# Minibinder variants against a YHS domain-containing protein

The binder covers a patch of the YHS domain-containing protein where helices and loops bring nonpolar side chains together, flanked by a lysine and an arginine. Nothing here is measured: the structures are computed, and every outcome is inferred from them.

Target: MARIKSTGKKLTLMAALLGTSFSLMAADIDMSVDDNDLAIKGYDPVAYFTDQGAVQGNPQFSATYKNAIYHFASGENRDQFKADPQAFAPQYGGYCAFGVAMGKKFETDPQAWKIEDGKLYLNLDKTVQQRWLEDTQGFIQDANTNWTSIKTVAADKL

Starting binder, 94 residues: QRRRYRRRFRRRGDDSDEDARELIELVRRILEETTDPEDRAVIEEIIEDLESLSAEEFAEQKGVYAMMRAFYRSAGASDDVMEALELAVDLLAQ

Modelled complex:
């Protein structure tokens, strides 16, 4: 029986011209957010660094970064994030680090977190994270390479 | 013949160790017909997971297998690799 091997990927593009507000469109592609543009399911991105744990934020304390909304457990954490958001925001827009290493965008579990070399990485769940930890630096290298090309591509197009 | 195996897995949700053993048998049959070394390595990895993990431990791999399927599908992987992955994903969906 002959194996069928794809000799190329077919891309079907539906170009829709949008009369757009610039602030709305990038957050749900570049950033892993819910329908309200909320990142990390409302968990505090600063608390991973200061508390070494996944801490639920409060909508009372919020900030926007790259069109994604972040919640914080305190005003102090929010102010710290606003002073240097890149230091605390999860890598790859908050998509699953293992998924991005495979060229895909998957949501994450805020409990499946790891700080590696001072950067926050999230994964789909703890089981995916365990596979990612088997070659953390290799998967980070692959994800960094892939991210530049997939960052602006919607998850369902990958 | 391979389509009948998918139907049998759907009906055996009450004995997960038996379902895993049936899946191993199906995937080994695919491997017997697979000649490309890279394809064989992927299929052998699936078999190793099924043999070394309990049914409960394998069920925890649902996210990993969803990502593997998505990756190999978009990469245009062979029918043999895709069939082995779909069988594993189907078992995990039960």
């Amino acid at each position: 029986m002959a194996r069928i091997k794809s000799t190329g990927k077919k891309l079907t593009l539906m170009a829709a011209l949008l009369g757009t507000s610039f602030s709305l469109m990038a957050a749900d592609i570049d950033m892993s957010v819910d329908d309200n543009d909320l990142a990390i399911k409302g968990y505090d991105p600063v608390a991973y660094f200061t508390d070494q744990g996944a801490v639920q934020g409060n909508p009372q304390f919020s900030a926007t970064y790259k069109n994604a909304i972040y919640h914080f457990a305190s005003g102090e954490n929010r102010d710290q994030f606003k002073a240097d958001p890149q230091a605390f925001a999860p890598q790859y827009g908050g998509y699953c680090a293992f998924g991005v290493a495979m060229g895909k965008k998957f949501e994450t579990d805020p409990q499946a977190w790891k700080i590696e070399d001072g950067k926050l990485y999230l994964n789909l769940d703890k089981t995916v994270q365990q596979r990612w930890l088997e070659d953390t630096q290799g998967f980070i290298q692959d994800a960094n390479t892939n991210w530049t090309s997939i960052k602006t591509v919607a998850a369902d197009k990958l | 013949q391979r389509r009948r195996y998918r139907r049998r897995f759907r009906r055996r949700g009450d004995d997960s160790d038996e379902d895993a053993r049936e899946l191993i048998e199906l995937v080994r049959r695919i491997l017997e017909e697979t000649t490309d070394p890279e394809d064989r390595a992927v299929i052998e990895e699936i078999i190793e997971d099924l043999e070394s993990l309990s049914a409960e431990e394998f069920a925890e791999q649902k996210g990993v297998y969803a990502m593997m399927r998505a990756f190999y599908r978009s990469a245009g992987a062979s029918d043999d690799v895709m069939e082995a992955l779909e069988l594993a994903v189907d078992l995990l969906a039960q």

Each design is compared with the parent, the best sequence so far. Swaps always refer to the binder.

## 1. Q61→N

Problem: What does Q61→N, a shorter amide in helix 3, do?

Solution: Predicted affinity is lower, so the start remains the parent. Neither sequence docks reliably, leaving no contacts to explain the difference.

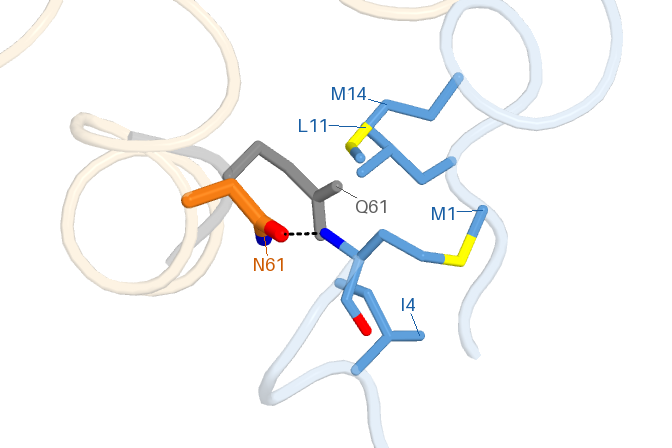
Q61→N overlaid near target M1, I4, L11 and M14, with the old side chain gray, the new one orange and target residues blue. These views use one predicted model apiece and draw its polar contacts as dashes; a bond that most other predictions lack is treated as absent in the text.

## 2. E33→V and S78→F

Problem: How does the binder fare with E33→V in helix 1 and S78→F in a loop?

Solution: It is predicted to bind worse, and both swaps are dropped. Two polar residues become nonpolar, but the binder's placement stays uncertain, and neither swap can be singled out.

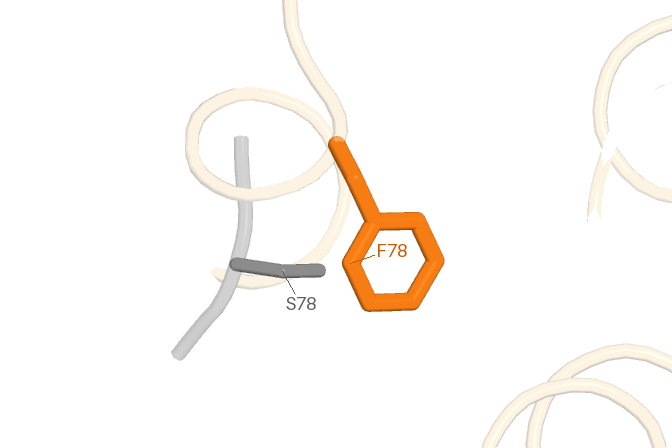
S78→F in overlay, with no target residue close enough to draw.

## 3. F71→V

Problem: What follows from F71→V in helix 3?

Solution: Predicted affinity is far higher, and this design becomes the parent. With phenylalanine the binder has no settled position; now V71 rests against target M102 and K104. A compact nonpolar group probably fits beside the methionine and the lysine's hydrocarbon stem, where a ring may be too bulky.

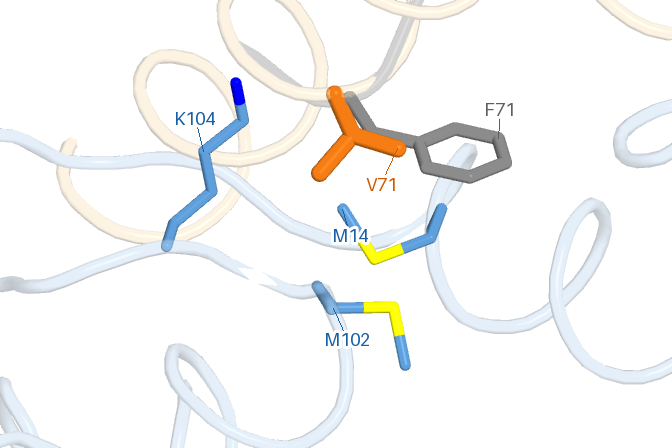
F71→V overlaid beside target M14, M102 and K104.

## 4. M68→R

Problem: How does M68→R in helix 3 affect the prediction?

Solution: The design is predicted to bind far worse and is set aside. Binder M68 has no consistent target partner in the parent, yet reliable docking disappears with arginine. A positive charge may be unwelcome near a largely nonpolar patch bordered by target K104 and R131.

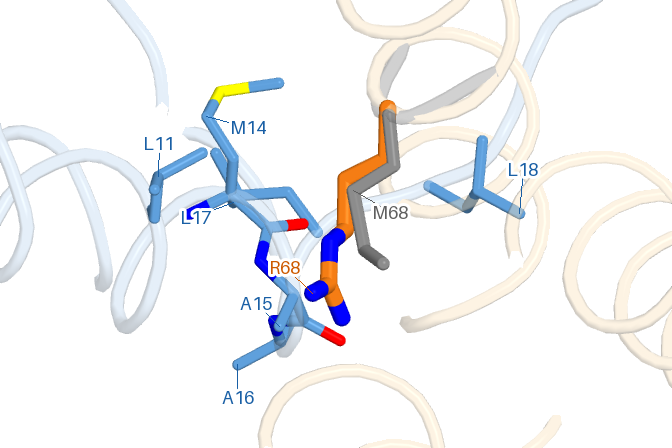
M68→R on the parent's pose, near target L11, M14 and L18.

## 5. K62→D and A75→G

Problem: What happens when helix 3 takes both K62→D and A75→G?

Solution: Predicted affinity is much lower, so the parent stays. Neither original residue steadily touches the target, but the variant has no dependable placement. Aspartate and glycine both favor helices less than the residues they replace, so either or both may unsettle helix 3.

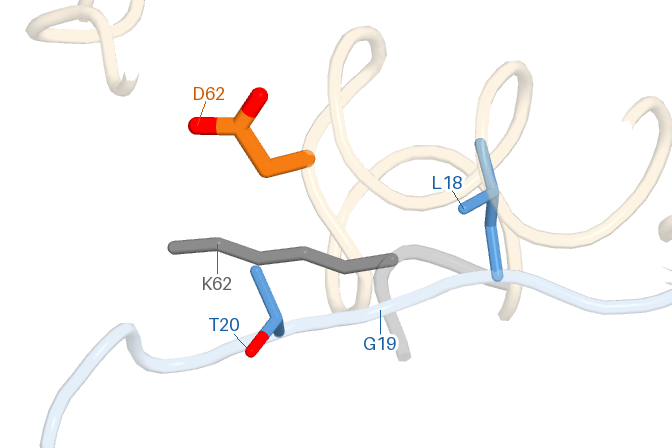
K62→D on the parent's pose, near target L18, G19 and T20.

## 6. Q61→L

Problem: What comes of making a helix 3 position nonpolar with Q61→L?

Solution: This design is predicted to bind much worse and is not kept. The parent's Q61 forms a hydrogen bond with target R131. Leucine's side chain cannot, which may be why the binder no longer finds a clear position.

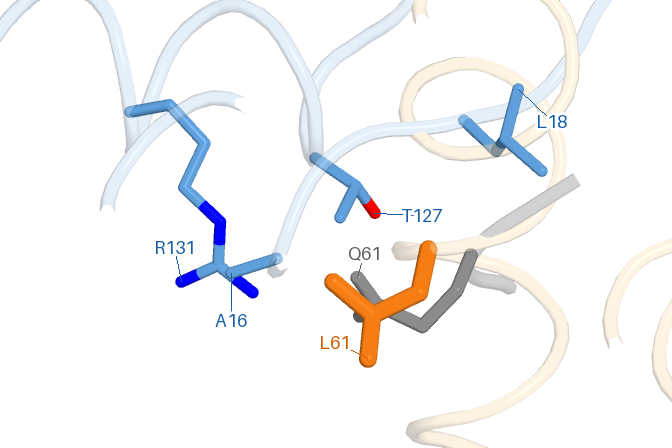
Q61→L on the parent's pose, with target A16, L18, T127 and R131.

## 7. V64→F

Problem: What is the effect of V64→F in helix 3?

Solution: Predicted affinity is higher, and the swap joins V71 in the parent. V64 lies against target T127, V128 and R131, whereas F64 meets F98 and R131. Its ring plausibly suits both an aromatic neighbor and arginine's flat charged group.

The binder also shifts. Its D49 gains a salt bridge to target R131, its Q61 meets T127 and its M68 meets F98, while its A70 stops packing against K104. The gain may reflect this whole rearrangement.

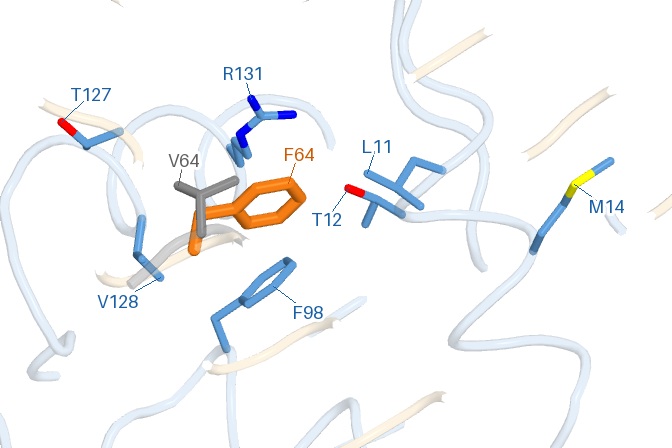
V64→F among target F98, T127, V128 and R131.

## 8. A70→W

Problem: How does A70→W in helix 3 compare with the parent?

Solution: It is predicted to bind worse, so alanine stays. A70 uses its backbone to hydrogen-bond with target K104. Tryptophan instead leans on target K104 and F106, and the binder moves, bringing its M67 against V128. The added packing apparently does not repay the lost bond and the displacement.

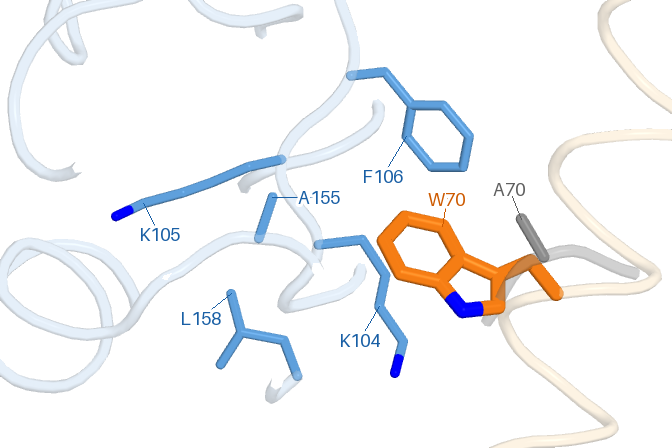
A70→W beside target K104, K105 and F106.

## 9. F64→Q

Problem: What does F64→Q, an amide for a ring in helix 3, change?

Solution: Predicted affinity is far lower, and the parent keeps F64. The ring contacts target F98 and R131, while the glutamine variant cannot be placed with confidence. A flexible polar side chain is probably a poor substitute for that broad nonpolar surface.

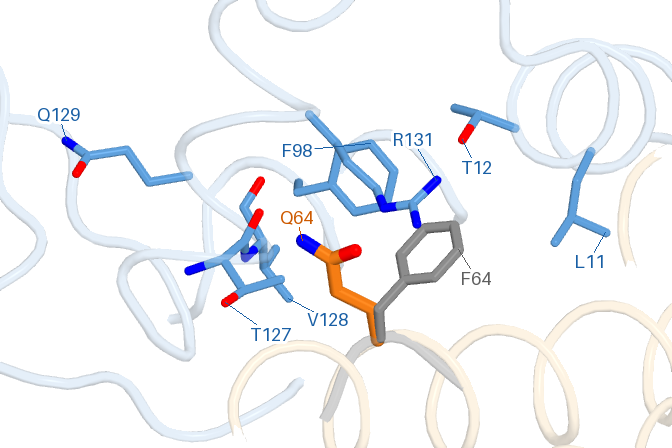
F64→Q on the parent's pose, near target F98, T127, V128 and R131.

## 10. D14→P and A20→L

Problem: What results from D14→P in a loop together with A20→L in helix 1?

Solution: The design is predicted to bind better, and both swaps pass into the parent. The contacts do not explain why: neither position steadily touches the target before or after, and packing is lost between binder Q61 and target T127, and between binder M68 and target F98. Proline might stiffen the loop and leucine might support the fold, but their contributions cannot be separated.

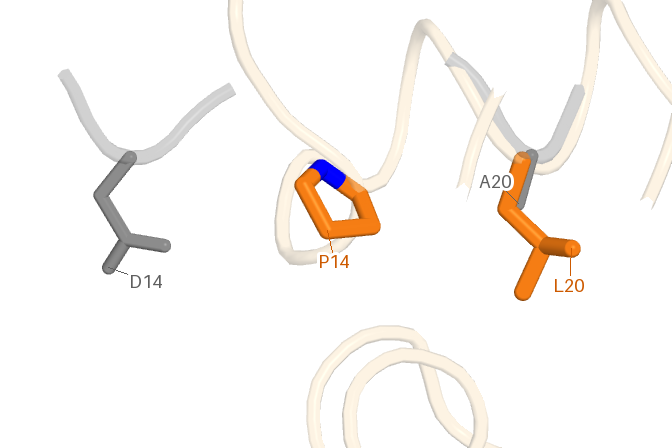
D14→P and A20→L in overlay, with no target residue near enough to show.

## 11. A75→R

Problem: Where does A75→R in helix 3 leave the prediction?

Solution: Predicted affinity is about the same, and the parent is retained. Alanine has no regular target contact, and arginine only grazes target M102. The binder shifts and its S74 loses a hydrogen bond to target K104. Position 75 seems to lie at the rim, where a flexible side chain has room.

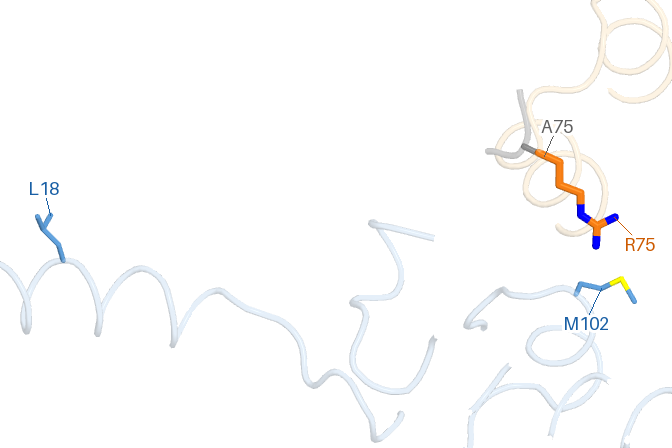
A75→R near target L18 and M102.

## 12. F64→Y and M67→G

Problem: How do F64→Y and M67→G, both in helix 3, play out?

Solution: Together they give much lower predicted affinity, and neither is kept. In the parent, F64 touches target F98 and R131, and M67 nestles among target F98, G99, F106 and L124. The variant docks differently: Y64 lies against target M102 and hydrogen-bonds to its backbone, while G67 only brushes F98, M102 and R131. Removing methionine probably empties a nonpolar hollow, but the new hydroxyl may also redirect the binder.

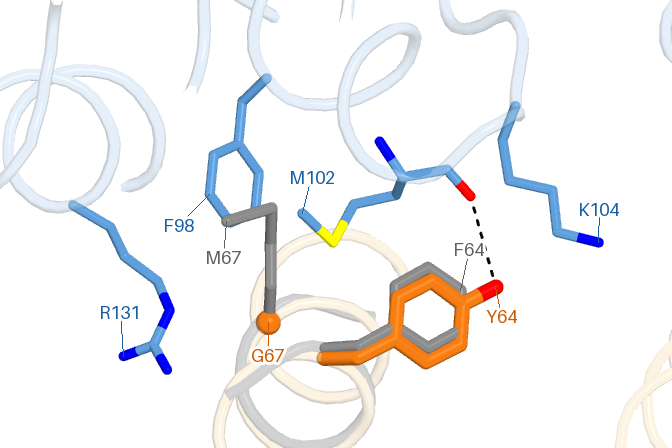
M67→G and F64→Y overlaid with target F98, M102, K104 and R131.

## 13. V71→D

Problem: What happens when V71→D puts a negative charge in helix 3?

Solution: The binder is predicted to bind far worse, so valine stays. Aspartate still touches target M102 and K104 and even adds a salt bridge to K104. However, the binder shifts: its M67 trades target G99 for V128, and its A70 meets F106 but loses the backbone hydrogen bond to K104. Shielding a charge from water beside methionine may cost more than the salt bridge returns.

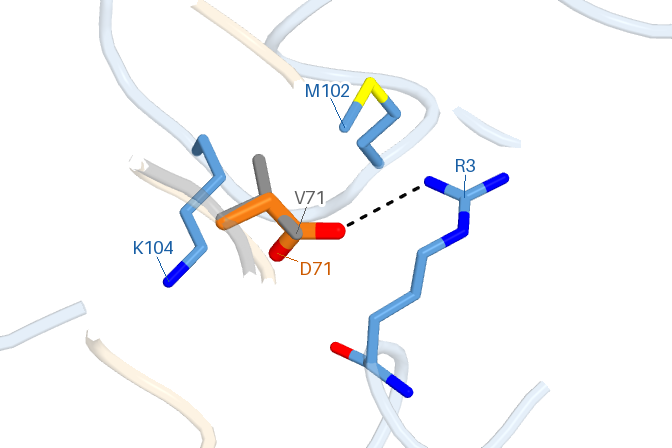
V71→D overlaid near target R3, M102 and K104.

## 14. V42→Y and A75→F

Problem: What do two aromatic swaps, V42→Y in helix 2 and A75→F in helix 3, bring?

Solution: Predicted affinity is lower, and the parent is unchanged. Neither original residue has a lasting target contact, whereas Y42 reaches target M14 and F75 reaches target A15, outside the main patch. Meanwhile binder A70 and S74 lose their hydrogen bonds to target K104. The trade appears unfavorable, though it cannot be assigned to either swap alone.

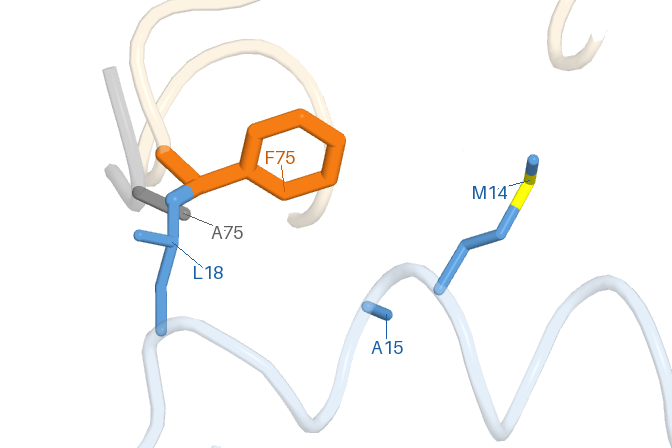
A75→F beside target M14, A15 and L18.

## 15. F64→M

Problem: How does F64→M, a flexible nonpolar swap in helix 3, fare?

Solution: It is predicted to bind worse and is dropped. Methionine keeps the ring's contacts with target F98 and R131 and adds V128. Yet the binder moves: its D49 and Q61 lose their polar links to R131, and its M67 leaves target L124. The rigid ring may be better at holding these partners in line.

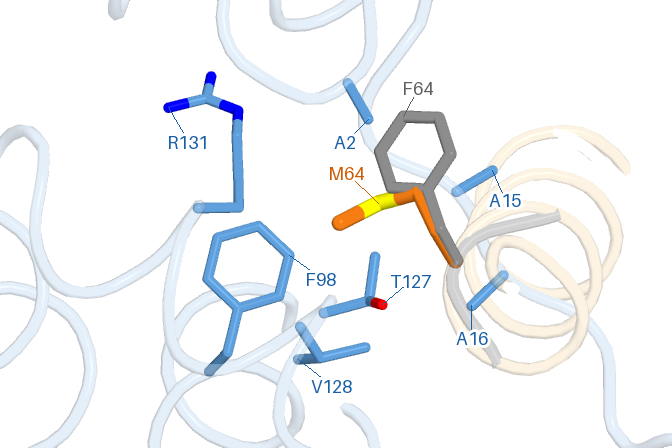
F64→M overlaid among target F98, T127, V128 and R131.

## 16. Q61→N and M67→F

Problem: What is the outcome of pairing Q61→N with M67→F in helix 3?

Solution: Predicted affinity is far lower, and the parent stands. Its Q61 hydrogen-bonds to target R131 and its M67 fits among target F98, G99, F106 and L124, but the variant has no trustworthy placement. Asparagine may be too short for the bond, or phenylalanine too rigid for the hollow; this design cannot tell the two apart.

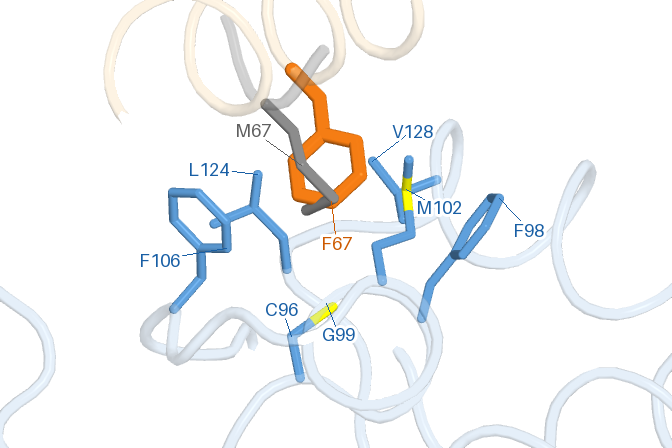
M67→F among target F98, G99, F106 and L124.

## The resulting binder

Design 10 is the best overall and is predicted to bind far better than the start. It carries D14→P, A20→L, V64→F and F71→V.

Final binder: QRRRYRRRFRRRGPDSDEDLRELIELVRRILEETTDPEDRAVIEEIIEDLESLSAEEFAEQKGFYAMMRAVYRSAGASDDVMEALELAVDLLAQ

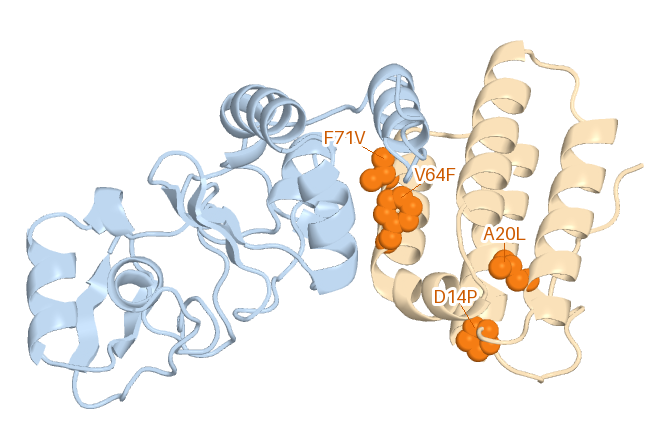
The final complex, with the target pale blue, the binder pale orange and side chains that differ from the start as orange spheres.

## What does this target want from a binder?

The predictions favor a helix with a well-fitted nonpolar face. Binder position 64 does best with phenylalanine, against target F98 and R131. Position 71 favors compact valine over a ring or an acid, beside target M102 and K104. Between them, binder M67 covers target F98, G99, F106 and L124, and binder M68 meets M102. Methionine is the favored choice at both, although position 67 is only changed alongside other swaps.

Polar contacts frame this face. Binder D49 forms a salt bridge and Q61 a hydrogen bond with target R131, and the backbone of binder E60 bonds to T127. At the other end, binder S74 and the A70 backbone hydrogen-bond to target K104. Away from the interface, binder P14 and L20 are favored as a pair.

The predictions argue against arginine at 68, aspartate at 71, glutamine at 64, leucine at 61 and large rings at 70 or 71. Glycine in helix 3 is also suspect, though seen only in paired swaps. An added contact tends not to raise predicted affinity when it comes at the cost of the hydrogen bonds to target K104 or R131.